# Side-chain swaps in a minibinder for an Rrf2 family regulator

The target, an Rrf2 family transcriptional regulator from Planctomycetota: MKISRSTGYALVAVGYVAQHYRDGAVLASRVSKQYGIPLEYLLKILQQLVRANVLRSKRGPRGGFFLARPAEGITLLEIIEAVDGPLFSHLQLAEQTNNEPFSLKMEKVCRTATEKVRDIFSQAKLSEIMGE

The starting binder, 79 residues long: GDDDEDDEAAYENLLFFFLTALDSDDEVATYEAEDDGAVAAVTIDVRGASSPRELARRFLARLPRKLPRYRRAARRFLQ

A model of the two together, with the target as the first chain:
Amino acid sequence: MKISRSTGYALVAVGYVAQHYRDGAVLASRVSKQYGIPLEYLLKILQQLVRANVLRSKRGPRGGFFLARPAEGITLLEIIEAVDGPLFSHLQLAEQTNNEPFSLKMEKVCRTATEKVRDIFSQAKLSEIMGE
Amino acid sequence: GDDDEDDEAAYENLLFFFLTALDSDDEVATYEAEDDGAVAAVTIDVRGASSPRELARRFLARLPRKLPRYRRAARRFLQ
Repeated sequence: MKISRSTGYALVAVGYVAQHYRDGAVLASRVSKQYGIPLEYLLKILQQLVRANVLRSKRGPRGGFFLARPAEGITLLEIIEAVDGPLFSHLQLAEQTNNEPFSLKMEKVCRTATEKVRDIFSQAKLSEIMGE
Repeated sequence: GDDDEDDEAAYENLLFFFLTALDSDDEVATYEAEDDGAVAAVTIDVRGASSPRELARRFLARLPRKLPRYRRAARRFLQ
């Protein structure tokens, strides 16, 4: 399974935002400076997180980003899928082999492994990660 | 200080607005600007724009004089 560089930055950004919620909305430039992430690249990632209802943005003075929901309601799966898309097996071994029985069995093993990975990420709540 | 942080926030907010507008299917986009009690809705045509620089020019053309912070912020895209 592949987790992209952008998803790594998304995880870090959400962690930073969650860590600093008491200071109000978080400027992307602060995350950018803290962790060395290019600002325009980071803003595109934050856009995906807003679309996925993980973050919200606020305009005006003291604007920036904050969690869209309580940390108890946000999972790592949501963050990963906001950036990399739905986590599932893309293998089409049966197509490649004209439905050889071994290829169907191999596809099932891969799907089962992916489902287990999804379960792990869906149970990983942001609130538990932030040290509660 | 606070004015420097507010200027950076305005620039960042405009960058986010322009990137979102460029990624949309919309023909127009509206930014609701507020600073020091002054409020304005700035609507720009997004059609044919391919960069934040182009949208910044359109934004400046529509920006009221009562929002100098956003004028400074938008001008940064033109440098």

The site on the target spans a helix beginning near L27, A28 and S29, a helical stretch from L39 to R51, and the R59–R62 loop with nearby strand residues. The binder faces it mainly with its first helix and first strand. Structures and binding outcomes here are all computer predictions, not measurements.

Each design makes one swap in the working design, the best so far, and is compared with it.

## D23K

Q: Binder D23, in the first helix, forms a salt bridge with target R51. Would you expect D23K to bind more tightly or more loosely?

A: More loosely, the prediction says, and no reliable bound arrangement emerges. Lysine probably turns attraction to R51 into repulsion. D23 stays.

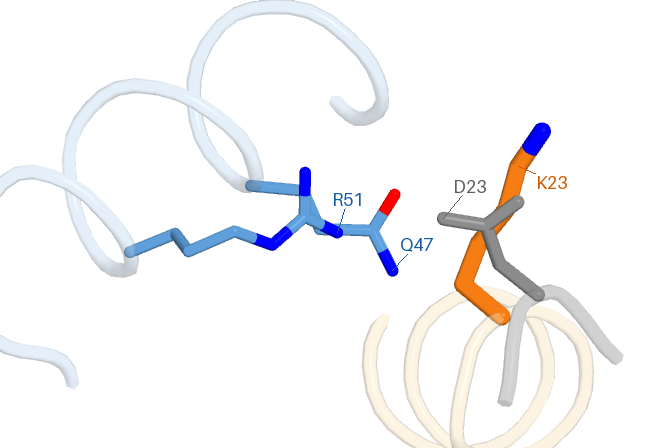
D23K near target Q47 and R51, with the old side chain gray, the new one orange and target residues blue. Dashes in these pictures mark polar contacts in a single prediction; the discussion ignores those that don't recur across predictions.

## E12Y

Q: Binder E12, in the first helix, rests against target L27 and A28 and hydrogen-bonds to S29 and the A28–S29 backbone. Is binding better after E12Y, or not?

A: It is predicted to be worse, with the binder's placement uncertain. A bulky ring probably cannot reproduce the carboxylate's hydrogen bonds. E12 stays.

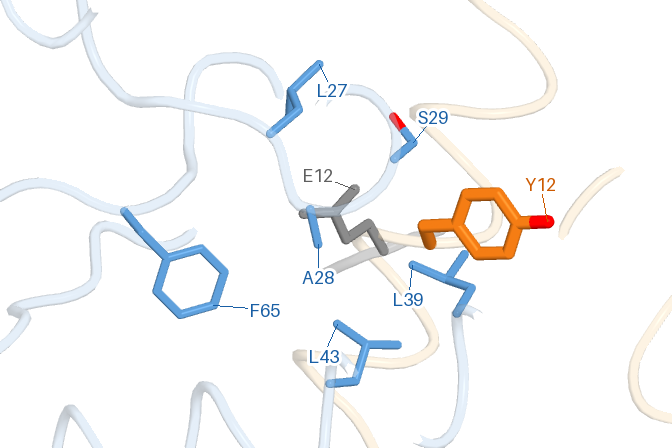
E12Y with target L27, A28, S29, L39, L43 and F65.

## E34D

Q: Binder E34, in the first strand, grazes target P61. True or false: E34D binds about as well as the working design?

A: True, as modelled. Aspartate brushes target G60 and P61, while binder L19 loses touch with target K44. Length seems unimportant at this marginal position, and the swap is not kept.

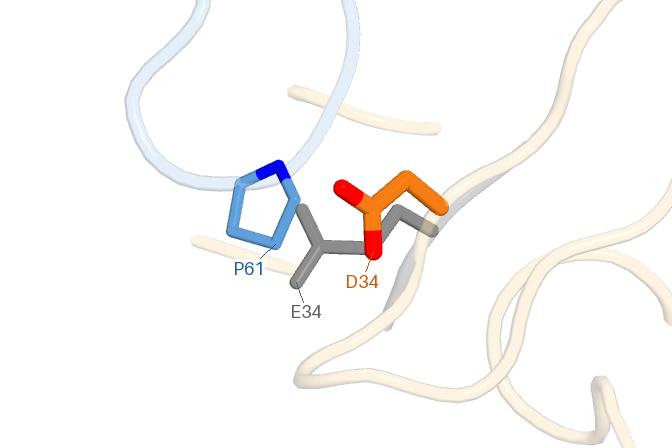
E34D beside target P61.

## N13S

Q: Binder N13, in the first helix, hydrogen-bonds to the backbone of target G60. Which ranks higher, N13S or the working design?

A: N13S, whose predicted binding is far stronger. Serine keeps the bond and also meets target R59. Binder D6 and A9 gain contact with target P61, and binder Y31 bonds to the G60 backbone, though binder L19 leaves target K44. The smaller side chain plausibly lets the loop settle closer. N13S joins the working design.

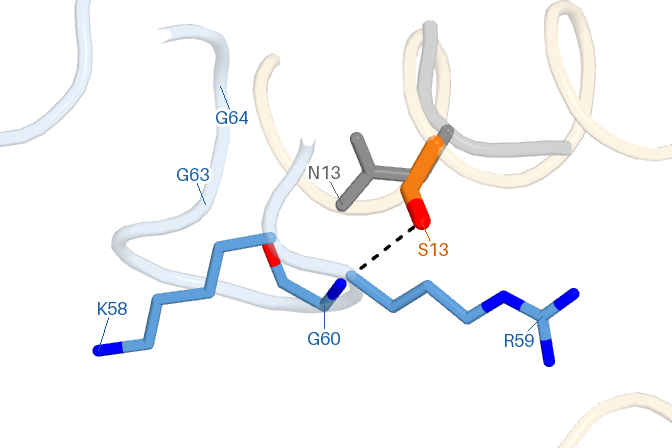
N13S with target K58, R59, G60, G63 and G64.

## L67G

Q: Binder L67 sits in a loop and has no lasting contact with the target. Briefly, what does L67G do to binding?

A: It impairs predicted binding. Glycine makes no steady contact either, yet binder S13 loses target R59, and both S13 and Y31 lose their bonds to target G60. Leucine may support the binder's fold, an indirect effect the contacts cannot establish. L67 stays.

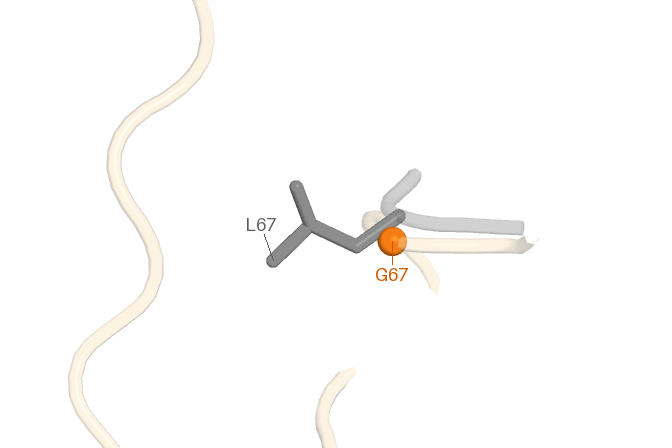
L67G, with no target residue close enough to draw.

## E12F

Q: Binder E12 hydrogen-bonds to the start of the target helix at A28 and S29. Does E12F gain or lose affinity, and why?

A: It loses a great deal of predicted affinity, and no dependable complex forms in the model. Like tyrosine, phenylalanine adds bulk and removes a charge that likely suits the exposed backbone NH groups there. E12 stays.

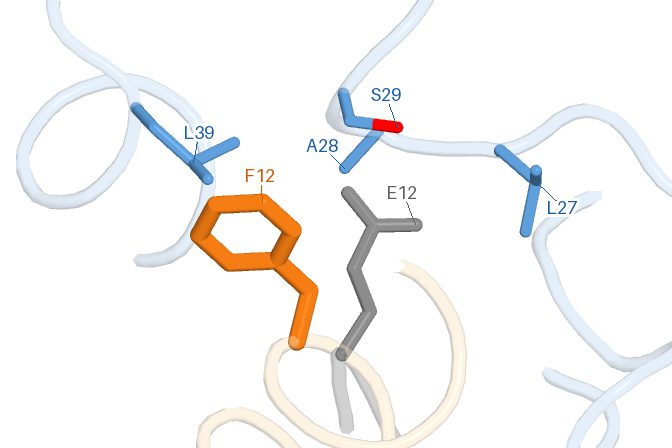
E12F with target L27, A28, S29 and L39.

## E8I

Q: Binder E8, in the first helix, lightly touches target L27 and S29. Would you expect E8I to bind more tightly or more loosely?

A: More tightly, by prediction. Isoleucine only skims the same residues, and binder Y70 loses contact with target G60, so the contacts do not explain the gain. A nonpolar neighbor may suit L27 better. E8I is carried forward.

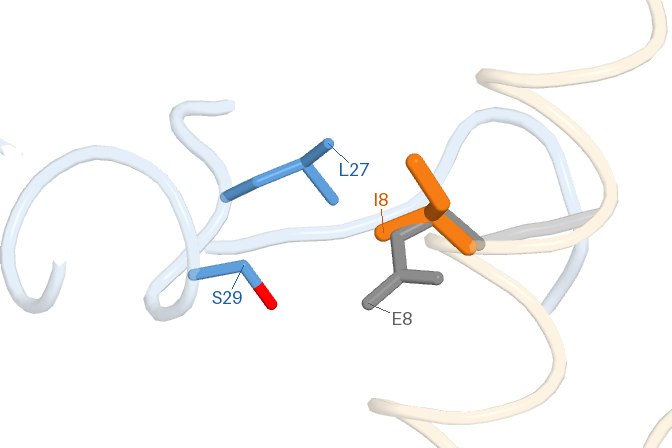
E8I near target L27 and S29.

## T20N

Q: Binder T20, in the first helix, hydrogen-bonds to target Q47. Is binding better after T20N, or not?

A: Not better; computed binding is about unchanged. Asparagine keeps the bond and also leans against Q47, suggesting that either small polar residue serves. T20 stays.

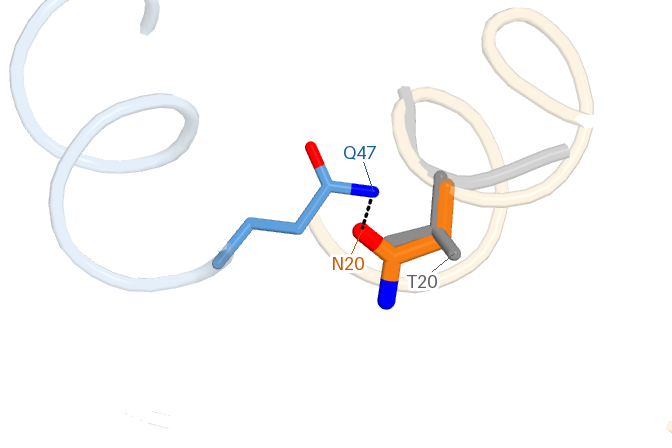
T20N beside target Q47.

## L15P

Q: Binder L15, in the first helix, lies against target L39, E40 and L43. True or false: L15P binds about as well as the working design?

A: False; it is predicted to bind far worse, and its position on the target is unresolved. Proline likely disrupts the helix as well as removing leucine's reach. L15 stays.

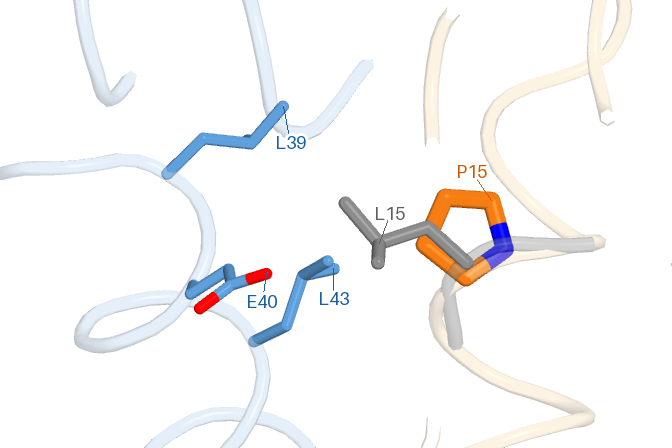
L15P with target L39, E40 and L43.

## D6L

Q: Binder D6, early in the first helix, contacts target P61. Which ranks higher, D6L or the working design?

A: D6L appears stronger in the model. Leucine covers target P61 and R62, while binder A9 gains target L27 and binder E12 gains target L43. A nonpolar side chain probably suits the proline ring better than an acid does. D6L is carried forward.

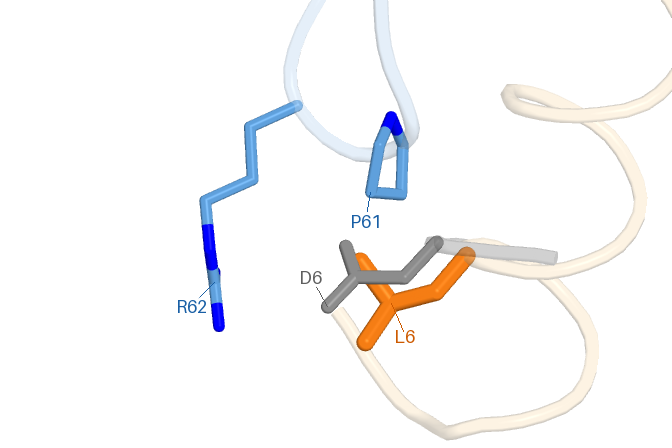
D6L with target P61 and R62.

## L15I

Q: Binder L15 now rests on target L39 and L43. Briefly, what does L15I do to binding?

A: It sharply impairs predicted binding. Isoleucine retains only L43. Binder Y11 picks up target L39, and binder F16 picks up target L46 and V50. However, binder L19, T20 and D35 lose their links to target E40, Q47 and P61, respectively. Branching next to the backbone may shift how the helix sits. L15 stays.

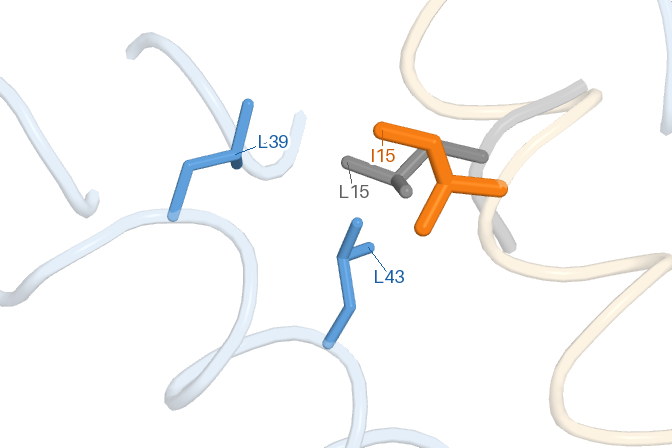
L15I with target L39 and L43.

## L15V

Q: Binder L15 spans target L39 and L43. Does the smaller L15V gain or lose affinity, and why?

A: It loses heavily in predicted affinity. Valine also retains only L43, with the same gains at binder Y11 and F16 and losses at L19 and T20. Both β-branched residues miss target L39, so leucine's shape seems to matter beyond its hydrophobicity. L15 stays.

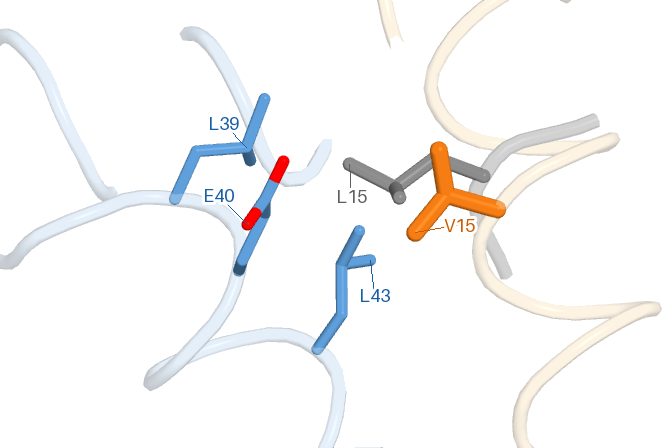
L15V with target L39, E40 and L43.

## Y31Q

Q: Binder Y31, in the first strand, lies against target R59 and hydrogen-bonds to the target's G60 backbone. Would you expect Y31Q to bind more tightly or more loosely?

A: Far more loosely, as computed. Glutamine only grazes R59, binder S13 loses its hold on R59 and G60, and binder E12 leaves target L43. Polarity alone apparently cannot replace tyrosine. Y31 stays.

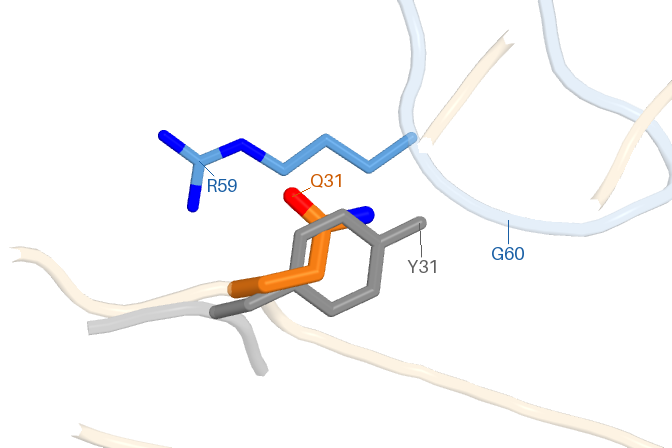
Y31Q with target R59 and G60.

## Y31F

Q: Binder Y31 engages target R59 and G60, and Y31F removes just its hydroxyl. Is binding better, or not?

A: It is predicted to be far worse. The ring still meets R59, but its residue no longer bonds to G60. Binder S13 loses R59, and binder Y70 loses target P61. This points to the hydroxyl as an anchor for the loop. Y31 stays.

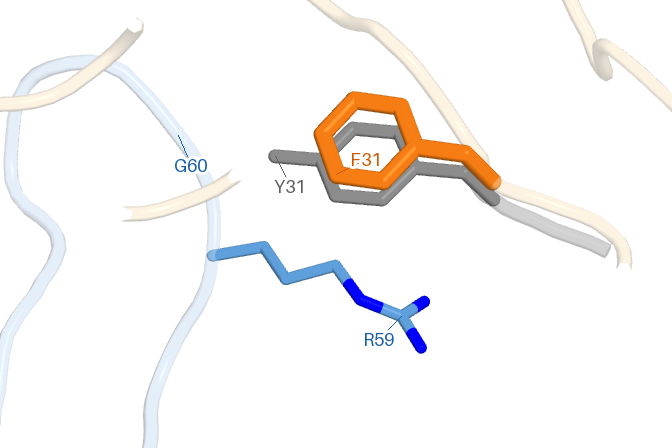
Y31F with target R59 and G60.

## A10D

Q: Binder A10, in the first helix, just brushes target G60 and P61. True or false: A10D binds about as well as the working design?

A: False; modelled binding is much weaker. Aspartate finds no stable partner, binder A9 loses P61, and binder S13 loses target R59 and G60. A larger, charged group probably displaces the loop. A10 stays.

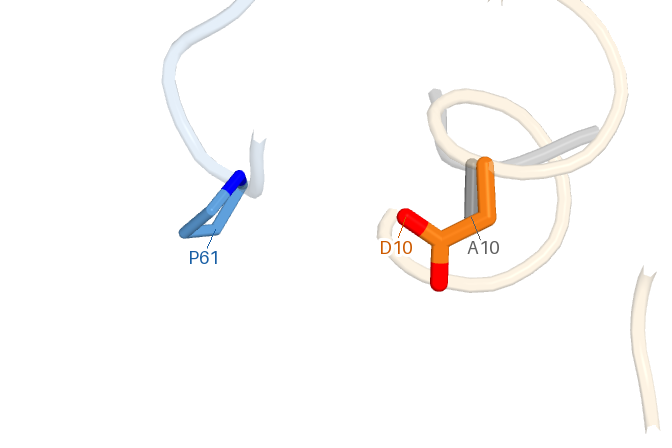
A10D near target P61.

## L6M

Q: Binder L6 covers target P61 and R62. Which ranks higher, L6M or the working design?

A: Neither; their predicted binding looks equivalent. Methionine holds only P61, and the other contacts gained with D6L disappear. Nonpolar cover for P61 therefore seems the likelier source of the earlier gain. L6 stays.

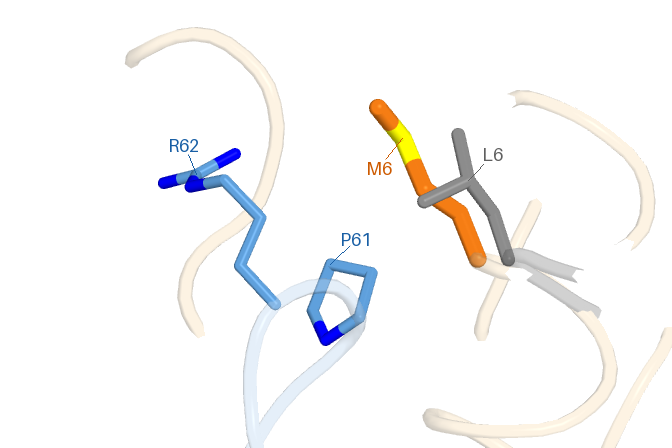
L6M with target P61 and R62.

## Y31M

Q: Binder Y31 offers target R59 a ring and target G60 a hydrogen bond. Briefly, what does Y31M do to binding?

A: It greatly impairs predicted binding. Methionine makes no persistent contact, and binder E12, S13 and D35 lose target L43, R59 and P61, respectively. Like glutamine and phenylalanine, it seems unable to place a hydrogen bond where tyrosine does. Y31 stays.

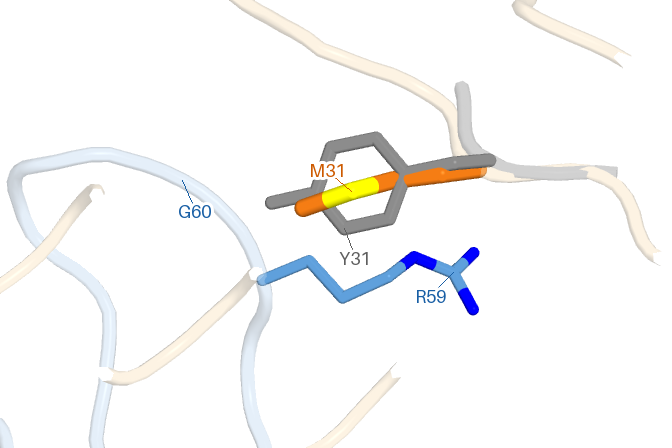
Y31M with target R59 and G60.

## What this target wants

The best design combines N13S, E8I and D6L. It has a confidently modelled interface and is predicted to bind far better than the start.

Its sequence: GDDDELDIAAYESLLFFFLTALDSDDEVATYEAEDDGAVAAVTIDVRGASSPRELARRFLARLPRKLPRYRRAARRFLQ

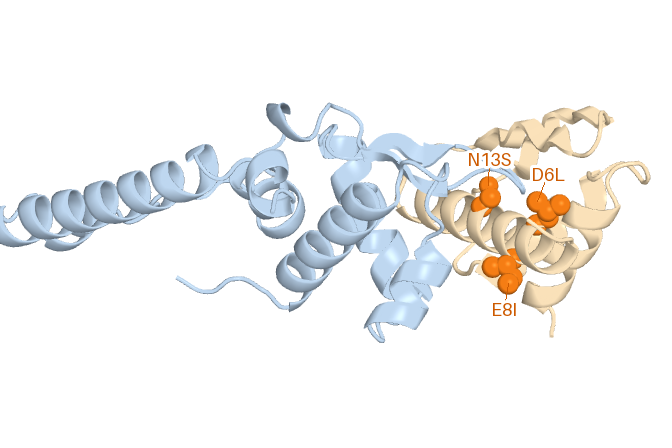
The final complex, with the target pale blue, the binder pale orange and the changed side chains as orange spheres.

At the target's R59–R62 loop, the predictions favor a small hydrogen-bonding serine at binder position 13, tyrosine at 31, alanine at 10, and leucine or methionine at 6.

Along the target's helices, they favor acidic binder residues: E12 for the A28–S29 backbone and D23 for R51. Binder position 15 needs leucine to span target L39 and L43, position 20 accepts threonine or asparagine, and position 8 prefers isoleucine to glutamate. Binder F16 and L19 add hydrophobic contact around target L43, and binder E5 pairs with target R30, though none of these is tested by a swap.

The predictions argue against aromatic rings at binder position 12, lysine at 23, proline or β-branching at 15, aspartate at 10, and losing tyrosine's hydroxyl at 31. They also disfavor glycine at 67, even though that position has no steady contact with the target.